# Changes to a minibinder against an archaeal DUF2203 family protein

The target was a DUF2203 family protein from Archaea.

Target sequence: MSSEEGRILSTSFGSSNQGENHLFTPQEATRMLPDVREKMKALIEKKKLLDAQKDEVERYNLIGLRTDGSIEKAKRLDFLAEDMMKTIRELEDLGLTVRDIDFGLVDFPAERYGEKVFLCWRYGEEEVGYWHRPEEGFGGRRALKNQLVSPYLVS

Starting binder sequence: MDEVERLVERVVEMLEEEYGIELTEEFKEYLRRKFRAARVPIPEELAYTRGLAYLLSNWGKNGRRLFRWRRGGGRARARARARARAR

Co-folded model of the target and the binder:
Amino acid sequence: MSSEEGRILSTSFGSSNQGENHLFTPQEATRMLPDVREKMKALIEKKKLLDAQKDEVERYNLIGLRTDGSIEKAKRLDFLAEDMMKTIRELEDLGLTVRDIDFGLVDFPAERYGEKVFLCWRYGEEEVGYWHRPEEGFGGRRALKNQLVSPYLVS
Amino acid sequence: MDEVERLVERVVEMLEEEYGIELTEEFKEYLRRKFRAARVPIPEELAYTRGLAYLLSNWGKNGRRLFRWRRGGGRARARARARARAR
């Protein structure tokens, strides 16, 4: 049985893969969501804190305040930022891309008819159910299930 | 050479090496504007942290492209930061 009849294809690497260039199927990406969701929740929450702390540190810089207190707050911002980047690295090590933290947007590299695409997931969605071309992004994403009414779609 | 511009160039180099990314000119110009707005120059020991916080704060906003990932870049950045700290 072939699942390639006009649908997003099963994972395959291009002929010039280097490093961690894994390509996902929709089913594989959806199975990762419990871990991905937990990490994205943490990033979204930490970014709210980062934004507030960044604004505070920025105000100190604008007025020229340099005390042990203002330096210590900048170090706390550093710890938060490094922690967030660690979580982003963990997500990137899974083979996906964090596109937008506030919006909770994540892309999984995939292939469709030999062309690179992204499977697209937003925090809060139950499954990875969309895809788009690299240049189209979230705004141009298409539902995988709409393609399932065609005989060429993979369910 | 402008002292703010030198500092921003150093921050950009550190971010790109640490995280395996290539920052866009648009984001570099944003950093220059933020660093120039300070009434007192941003101290070097705080500059990297501020650059990183601006990157994270603006991640994905308004459809702007702040950077591109280098191929294999995520792993390379950990080694670069470790070297910088050791020296």

All structures and outcomes reported here were computed with a structural model and, however plausible, have not been verified by measurement.

## Helices 2 and 4 and the loop at position 39

The first design introduced R77Y into the starting binder, and predicted binding was unchanged. Position 77 lay in the binder's helix 4, where neither arginine nor tyrosine made a lasting contact with the target. Although the binder settled somewhat differently, the exchange of a charged side chain for an aromatic one offered no evident advantage. The starting sequence remained the template, meaning the best design so far, on which the next was built and against which it was judged.

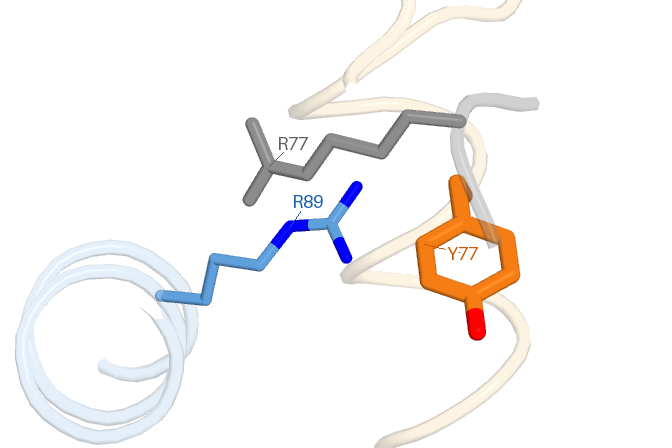
R77Y is shown near target R89, with the old binder superposed on the new pose, the old side chain in gray, the new one in orange and target residues in blue. Dashes in these pictures mark polar contacts in a single prediction; the discussion ignores those that don't recur across predictions.

The second design combined Y30E/R39E and was expected to enhance affinity greatly. Binder position 30, in helix 2, had no steady contact with the target before or after, while loop position 39 rested against target L62 as either residue. The differences appeared elsewhere, as the binder repositioned itself. Its P43 met target N61, and its R50 lay against target E58 and formed a salt bridge with it, whereas binder V40 left target G64 and binder Y54 left E58. The new placement may have accounted for the gain, but the contacts at the changed positions did not explain it, and neither change could be credited alone. This design became the template.

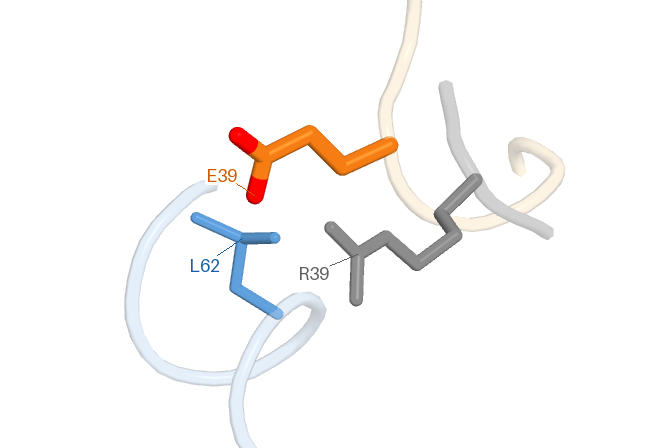
R39E is shown beside target L62, with the old binder superposed on the new pose.

## Strand 2, helix 1 and helix 4

With W69P, predicted binding was sharply reduced. In the template, this tryptophan in the binder's strand 2 lay against target I88, R89 and E92 and formed a hydrogen bond with E92. An indole ring suited that surface, offering a broad face to nonpolar carbons and an NH group to the carboxylate. Proline kept none of these contacts, and its constrained backbone may also have distorted the strand. The binder moved, and new contacts, including binder W59 with target M85, evidently did not compensate. The change was discarded.

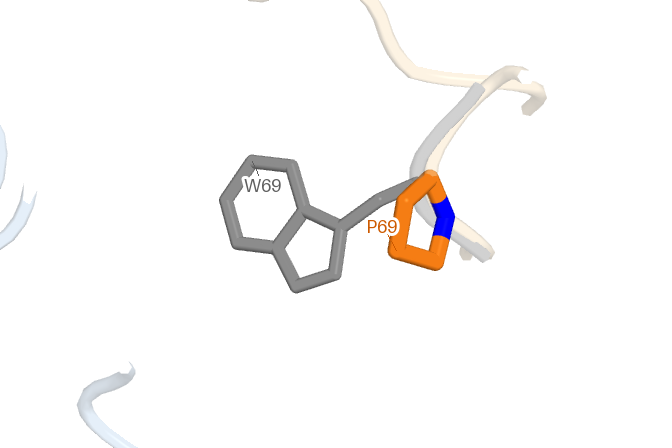
W69P is shown with the old binder superposed on the new pose and no target residue near enough to be drawn.

The next change, Y19F, was predicted to stabilize the complex. Tyrosine at this position in the binder's helix 1 had touched target M85. Phenylalanine retained that contact, also lay against target E82, and formed a hydrogen bond through its backbone to target R89. Nearby, binder Y48 gained a hydrogen bond to E82, although helix 3 gave up contacts with target K47, L77 and M85. Removing the hydroxyl plausibly let a wholly nonpolar side chain sit more comfortably beside the methionine. Y19F joined Y30E/R39E in the template.

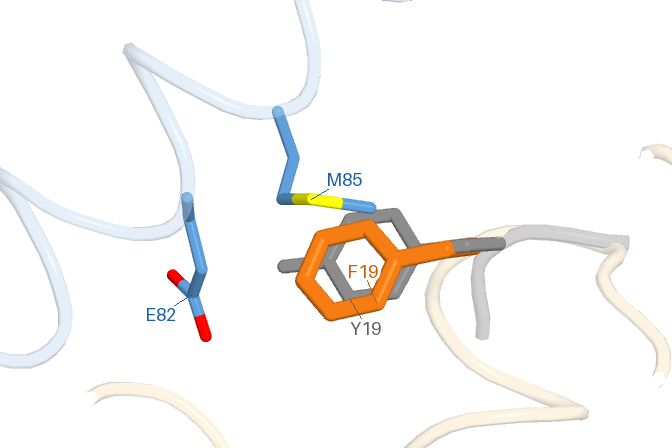
Y19F is shown with target E82 and M85.

A78F left predicted binding unchanged. Neither the alanine nor the much larger phenylalanine at this site in the binder's helix 4 engaged the target, so the added hydrophobic surface found no partner. The backbone hydrogen bond from binder F19 to target R89 disappeared without apparent cost, suggesting that it was not the main benefit of Y19F. The template was retained.

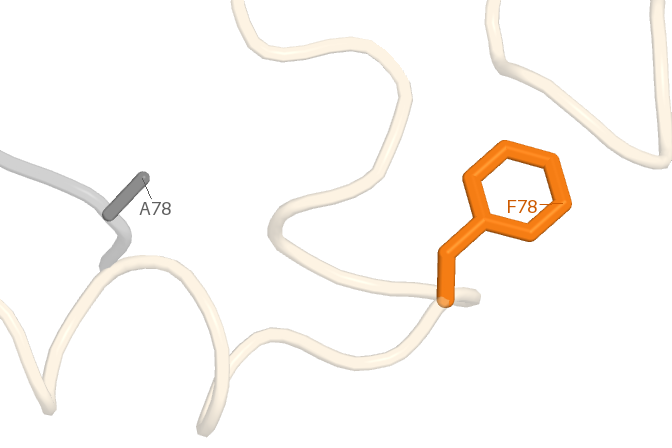
A78F is shown with the old binder superposed on the new pose and no target residue within drawing distance.

At the same position, A78S was likewise expected to have no appreciable effect on affinity. The serine hydroxyl formed no persistent interaction with the target. Small, aromatic and polar side chains thus all fared alike, as would be anticipated for a site outside the interface, and A78 was kept.

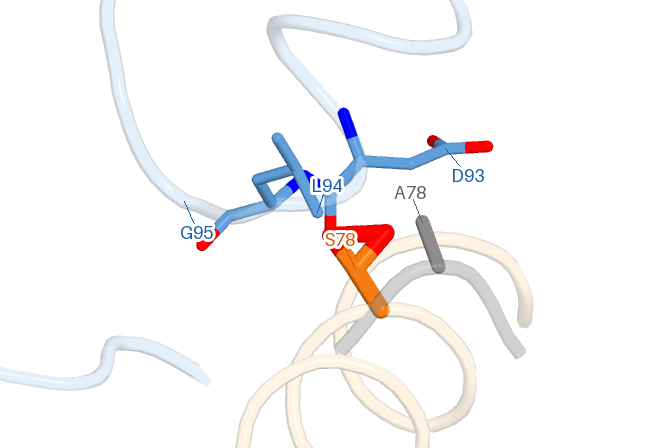
A78S is shown near target D93, L94 and G95, with the old binder superposed on the new pose.

## The target's acidic residues and their surroundings

The pair Y48N/R71K was predicted to destabilize the complex. Binder Y48, in helix 3, had rested against target D78 and formed a hydrogen bond with target E82, but the shorter asparagine reached neither. In a binder loop, R71 had formed a salt bridge with target E20, which lysine did not maintain despite carrying the same charge. Either loss could have contributed, and this design could not separate them. Neither change was adopted.

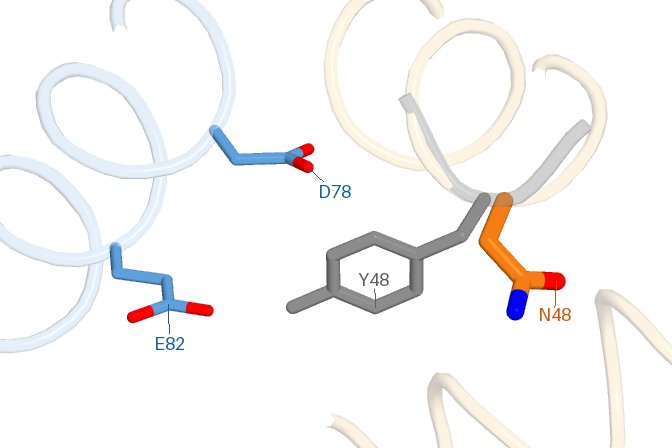
Y48N is shown with target D78 and E82.

For F19I, predicted binding was essentially the same as for the template. Isoleucine touched target E82 and M85 as phenylalanine had, though without the backbone hydrogen bond to R89. Elsewhere, binder W59 gained contact with M85, while the salt bridge between binder E45 and target R66 was among the interactions lost. The result suggested that position 19 benefited from a nonpolar side chain and did not require an aromatic ring. F19 stayed in the template.

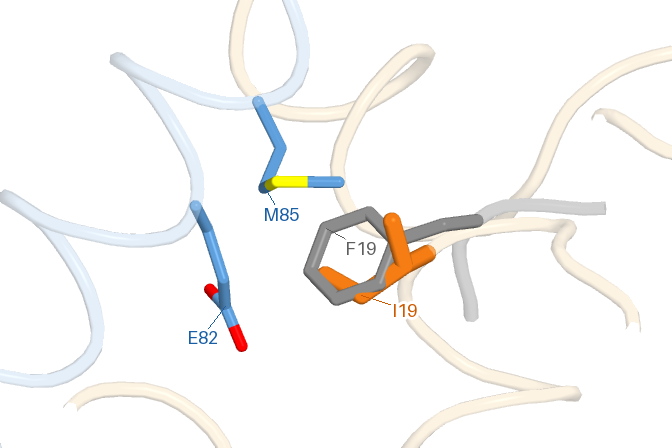
F19I is shown with target E82 and M85.

E39R/R65S was expected to reduce affinity. The first change restored the binder's original arginine, which lay against target L62 just as the glutamate had. The second removed a salt bridge between R65, in a binder loop, and target E92, and serine made no contact in its place. That lost charge pair was the more visible explanation. However, the return of arginine at position 39 might also have mattered, since its replacement had been part of the earlier large gain. The pair was set aside.

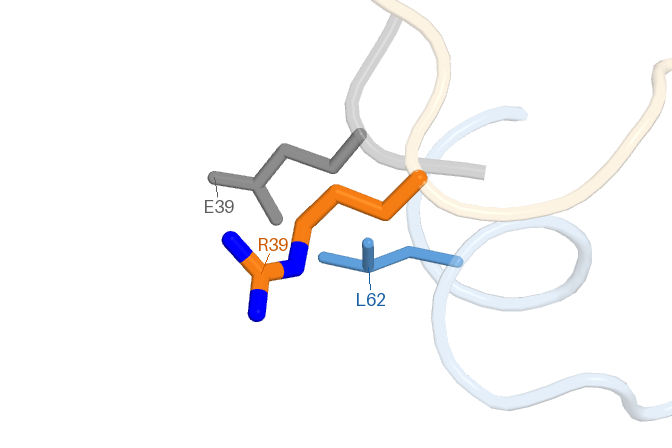
E39R is shown beside target L62.

The conservative change R50K neither improved nor reduced predicted binding. Lysine at this position in the binder's helix 3 preserved the salt bridge with target E58, although it lacked the arginine's additional close packing against that residue. Binder F19 also lost its hydrogen bond to target R89, and binder S57 its contact with target K54. The guanidinium group therefore seemed dispensable here, but with no gain from lysine the template kept R50.

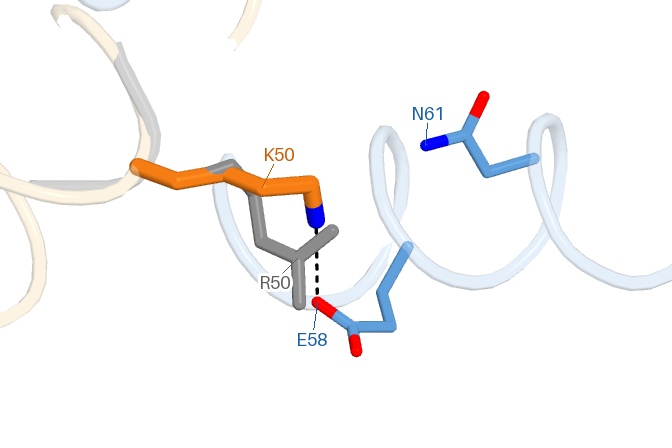
R50K is shown with target E58 and N61.

When Y48N was introduced alone, predicted binding was reduced. Asparagine again lost both the contact with target D78 and the hydrogen bond to target E82, and a new backbone hydrogen bond from binder S57 to target K47 did not make up the difference. This showed that Y48N was sufficient for a predicted loss, while leaving the effect of R71K unresolved. Since asparagine can also donate hydrogen bonds, its shortcoming was probably one of reach. The tyrosine was retained.

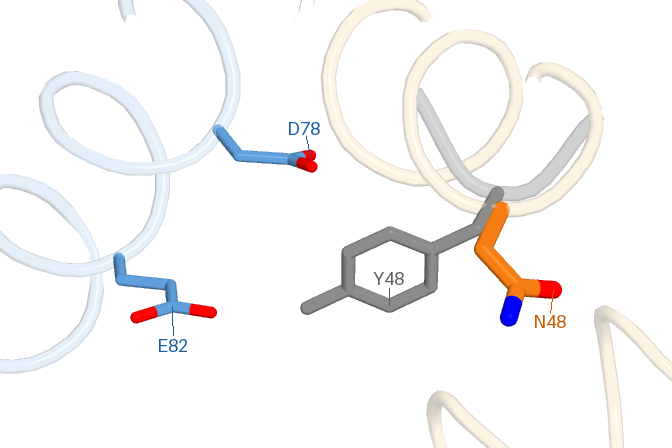
Y48N, as a single change, is shown with target D78 and E82.

Y48R/R50L was predicted to leave the stability of the complex about where it was. Arginine at binder position 48 formed salt bridges with target D78 and E82, consistent with a need for a long side chain able to donate hydrogen bonds to these acids. Leucine at position 50 gave up the salt bridge with target E58 and instead nestled against V57, E58 and N61. Binder L52 gained contacts with target E82 and M85, whereas binder F19 left E82 and binder E45 lost its pairing with target R66. Each change may have been neutral, or a gain from one may have offset a loss from the other. The template did not change.

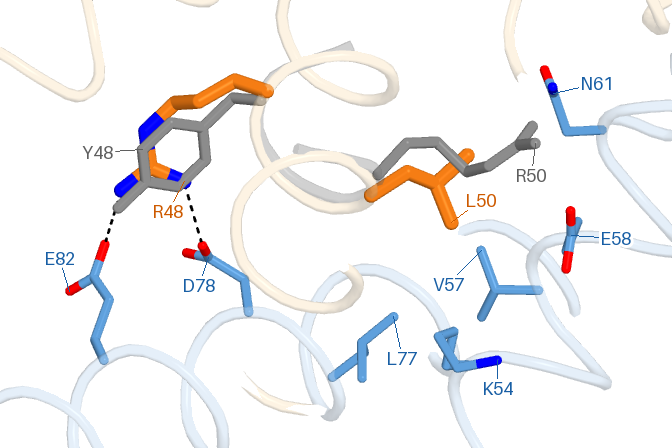
Y48R and R50L are shown with target K54, V57, E58, N61, L77, D78 and E82.

## Helix 3 and the flanking helices

Predicted binding was reduced by L46S/T49H, both in the binder's helix 3. L46 had lain against target N61, a contact that the small, polar serine did not retain. T49 had fitted against target A74, L77 and D78, with a hydrogen bond to D78. The bulkier histidine lost A74 and L77, touching D78 and E82 and forming its hydrogen bond with E82 instead. The binder shifted, and its Y48 lost its interactions with both acids. Histidine may have been too large for the threonine's site and displaced its neighbour, though the loss of leucine could also have been responsible. Both changes were dropped.

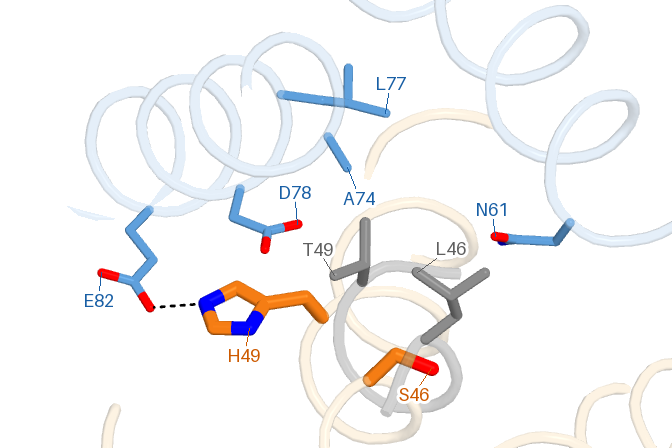
L46S and T49H are shown with target N61, A74, L77, D78 and E82.

R79I was not expected to alter affinity appreciably. The arginine, in the binder's helix 4, had only grazed target D93, and isoleucine had no lasting contact at all. The hydrogen bond from binder F19 to target R89 again lapsed without evident consequence. Like positions 77 and 78, this site appeared to contribute little, and the template stood.

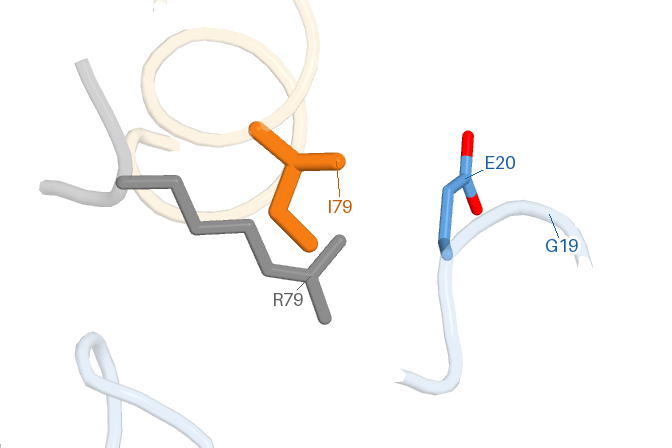
R79I is shown near target G19 and E20, with the old binder superposed on the new pose.

The combination E18F/L56A was predicted to destabilize the complex. In the binder's helix 1, E18 had sat close to the like charge of target E82, and phenylalanine replaced that potential repulsion with a packing contact. In helix 3, L56 had filled a hydrophobic patch formed by target L50, A81, M84 and M85, of which alanine reached only A81 and M84. Binder E39 and V40 also lost contact with target L62. Underfilling the patch was the likelier cause and could have masked a benefit from E18F, but neither change was examined alone. The pair was not carried forward.

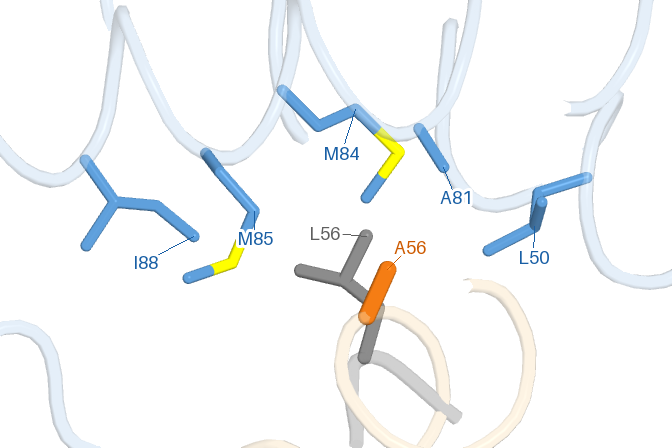
L56A is shown with target L50, A81, M84, M85 and I88.

## The complex as a whole

The best design overall was the fourth, which carried Y19F/Y30E/R39E. Its predicted binding was greatly improved over that of the starting binder, and its interface was modelled with confidence.

Final binder sequence: MDEVERLVERVVEMLEEEFGIELTEEFKEELRRKFRAAEVPIPEELAYTRGLAYLLSNWGKNGRRLFRWRRGGGRARARARARARAR

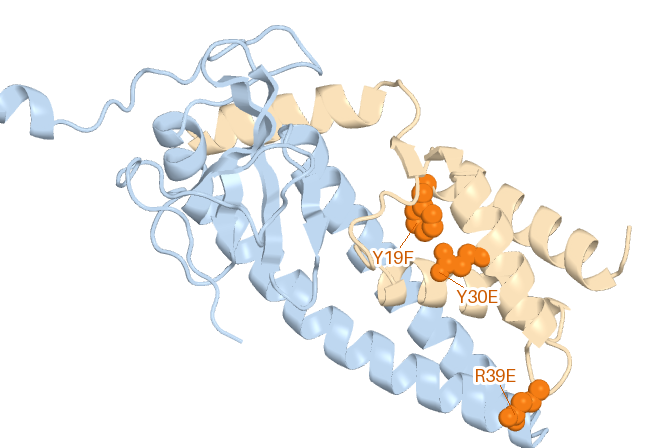
The whole final complex is shown with the target in pale blue, the binder in pale orange and the side chains that differ from the start as orange spheres.

## What the target asks of a binder

The predictions favored nonpolar coverage of the target surface around L50, A81, M84, M85 and I88. Binder W69, which covered I88 and R89 and formed a hydrogen bond with E92, had the strongest support from a single change. At position 19, beside target M85, phenylalanine was preferred to tyrosine, and isoleucine served about as well. A full-sized hydrophobic residue such as leucine appeared preferable at position 56, although that evidence came from a paired change. Binder W59 extended the coverage to target I88 and I101 but was never varied.

Around this surface, the target's acids were best met by side chains with enough reach. Position 48 accommodated tyrosine, or arginine in combination with R50L, against target D78 and E82. Position 50 accepted either basic residue opposite target E58, and leucine when paired with Y48R. Paired changes also argued for keeping binder L46, the compact T49 and R65, together with E30 and E39, whose benefit the contacts did not explain. The salt bridge from binder R71 to target E20 remained of uncertain value.

The predictions disfavored proline at position 69 and a short side chain at position 48, and cautioned against shrinking positions 46, 56 and 65 or enlarging position 49. The changes tried at positions 77 to 79, which made little or no contact with the target, offered no predicted gain in affinity.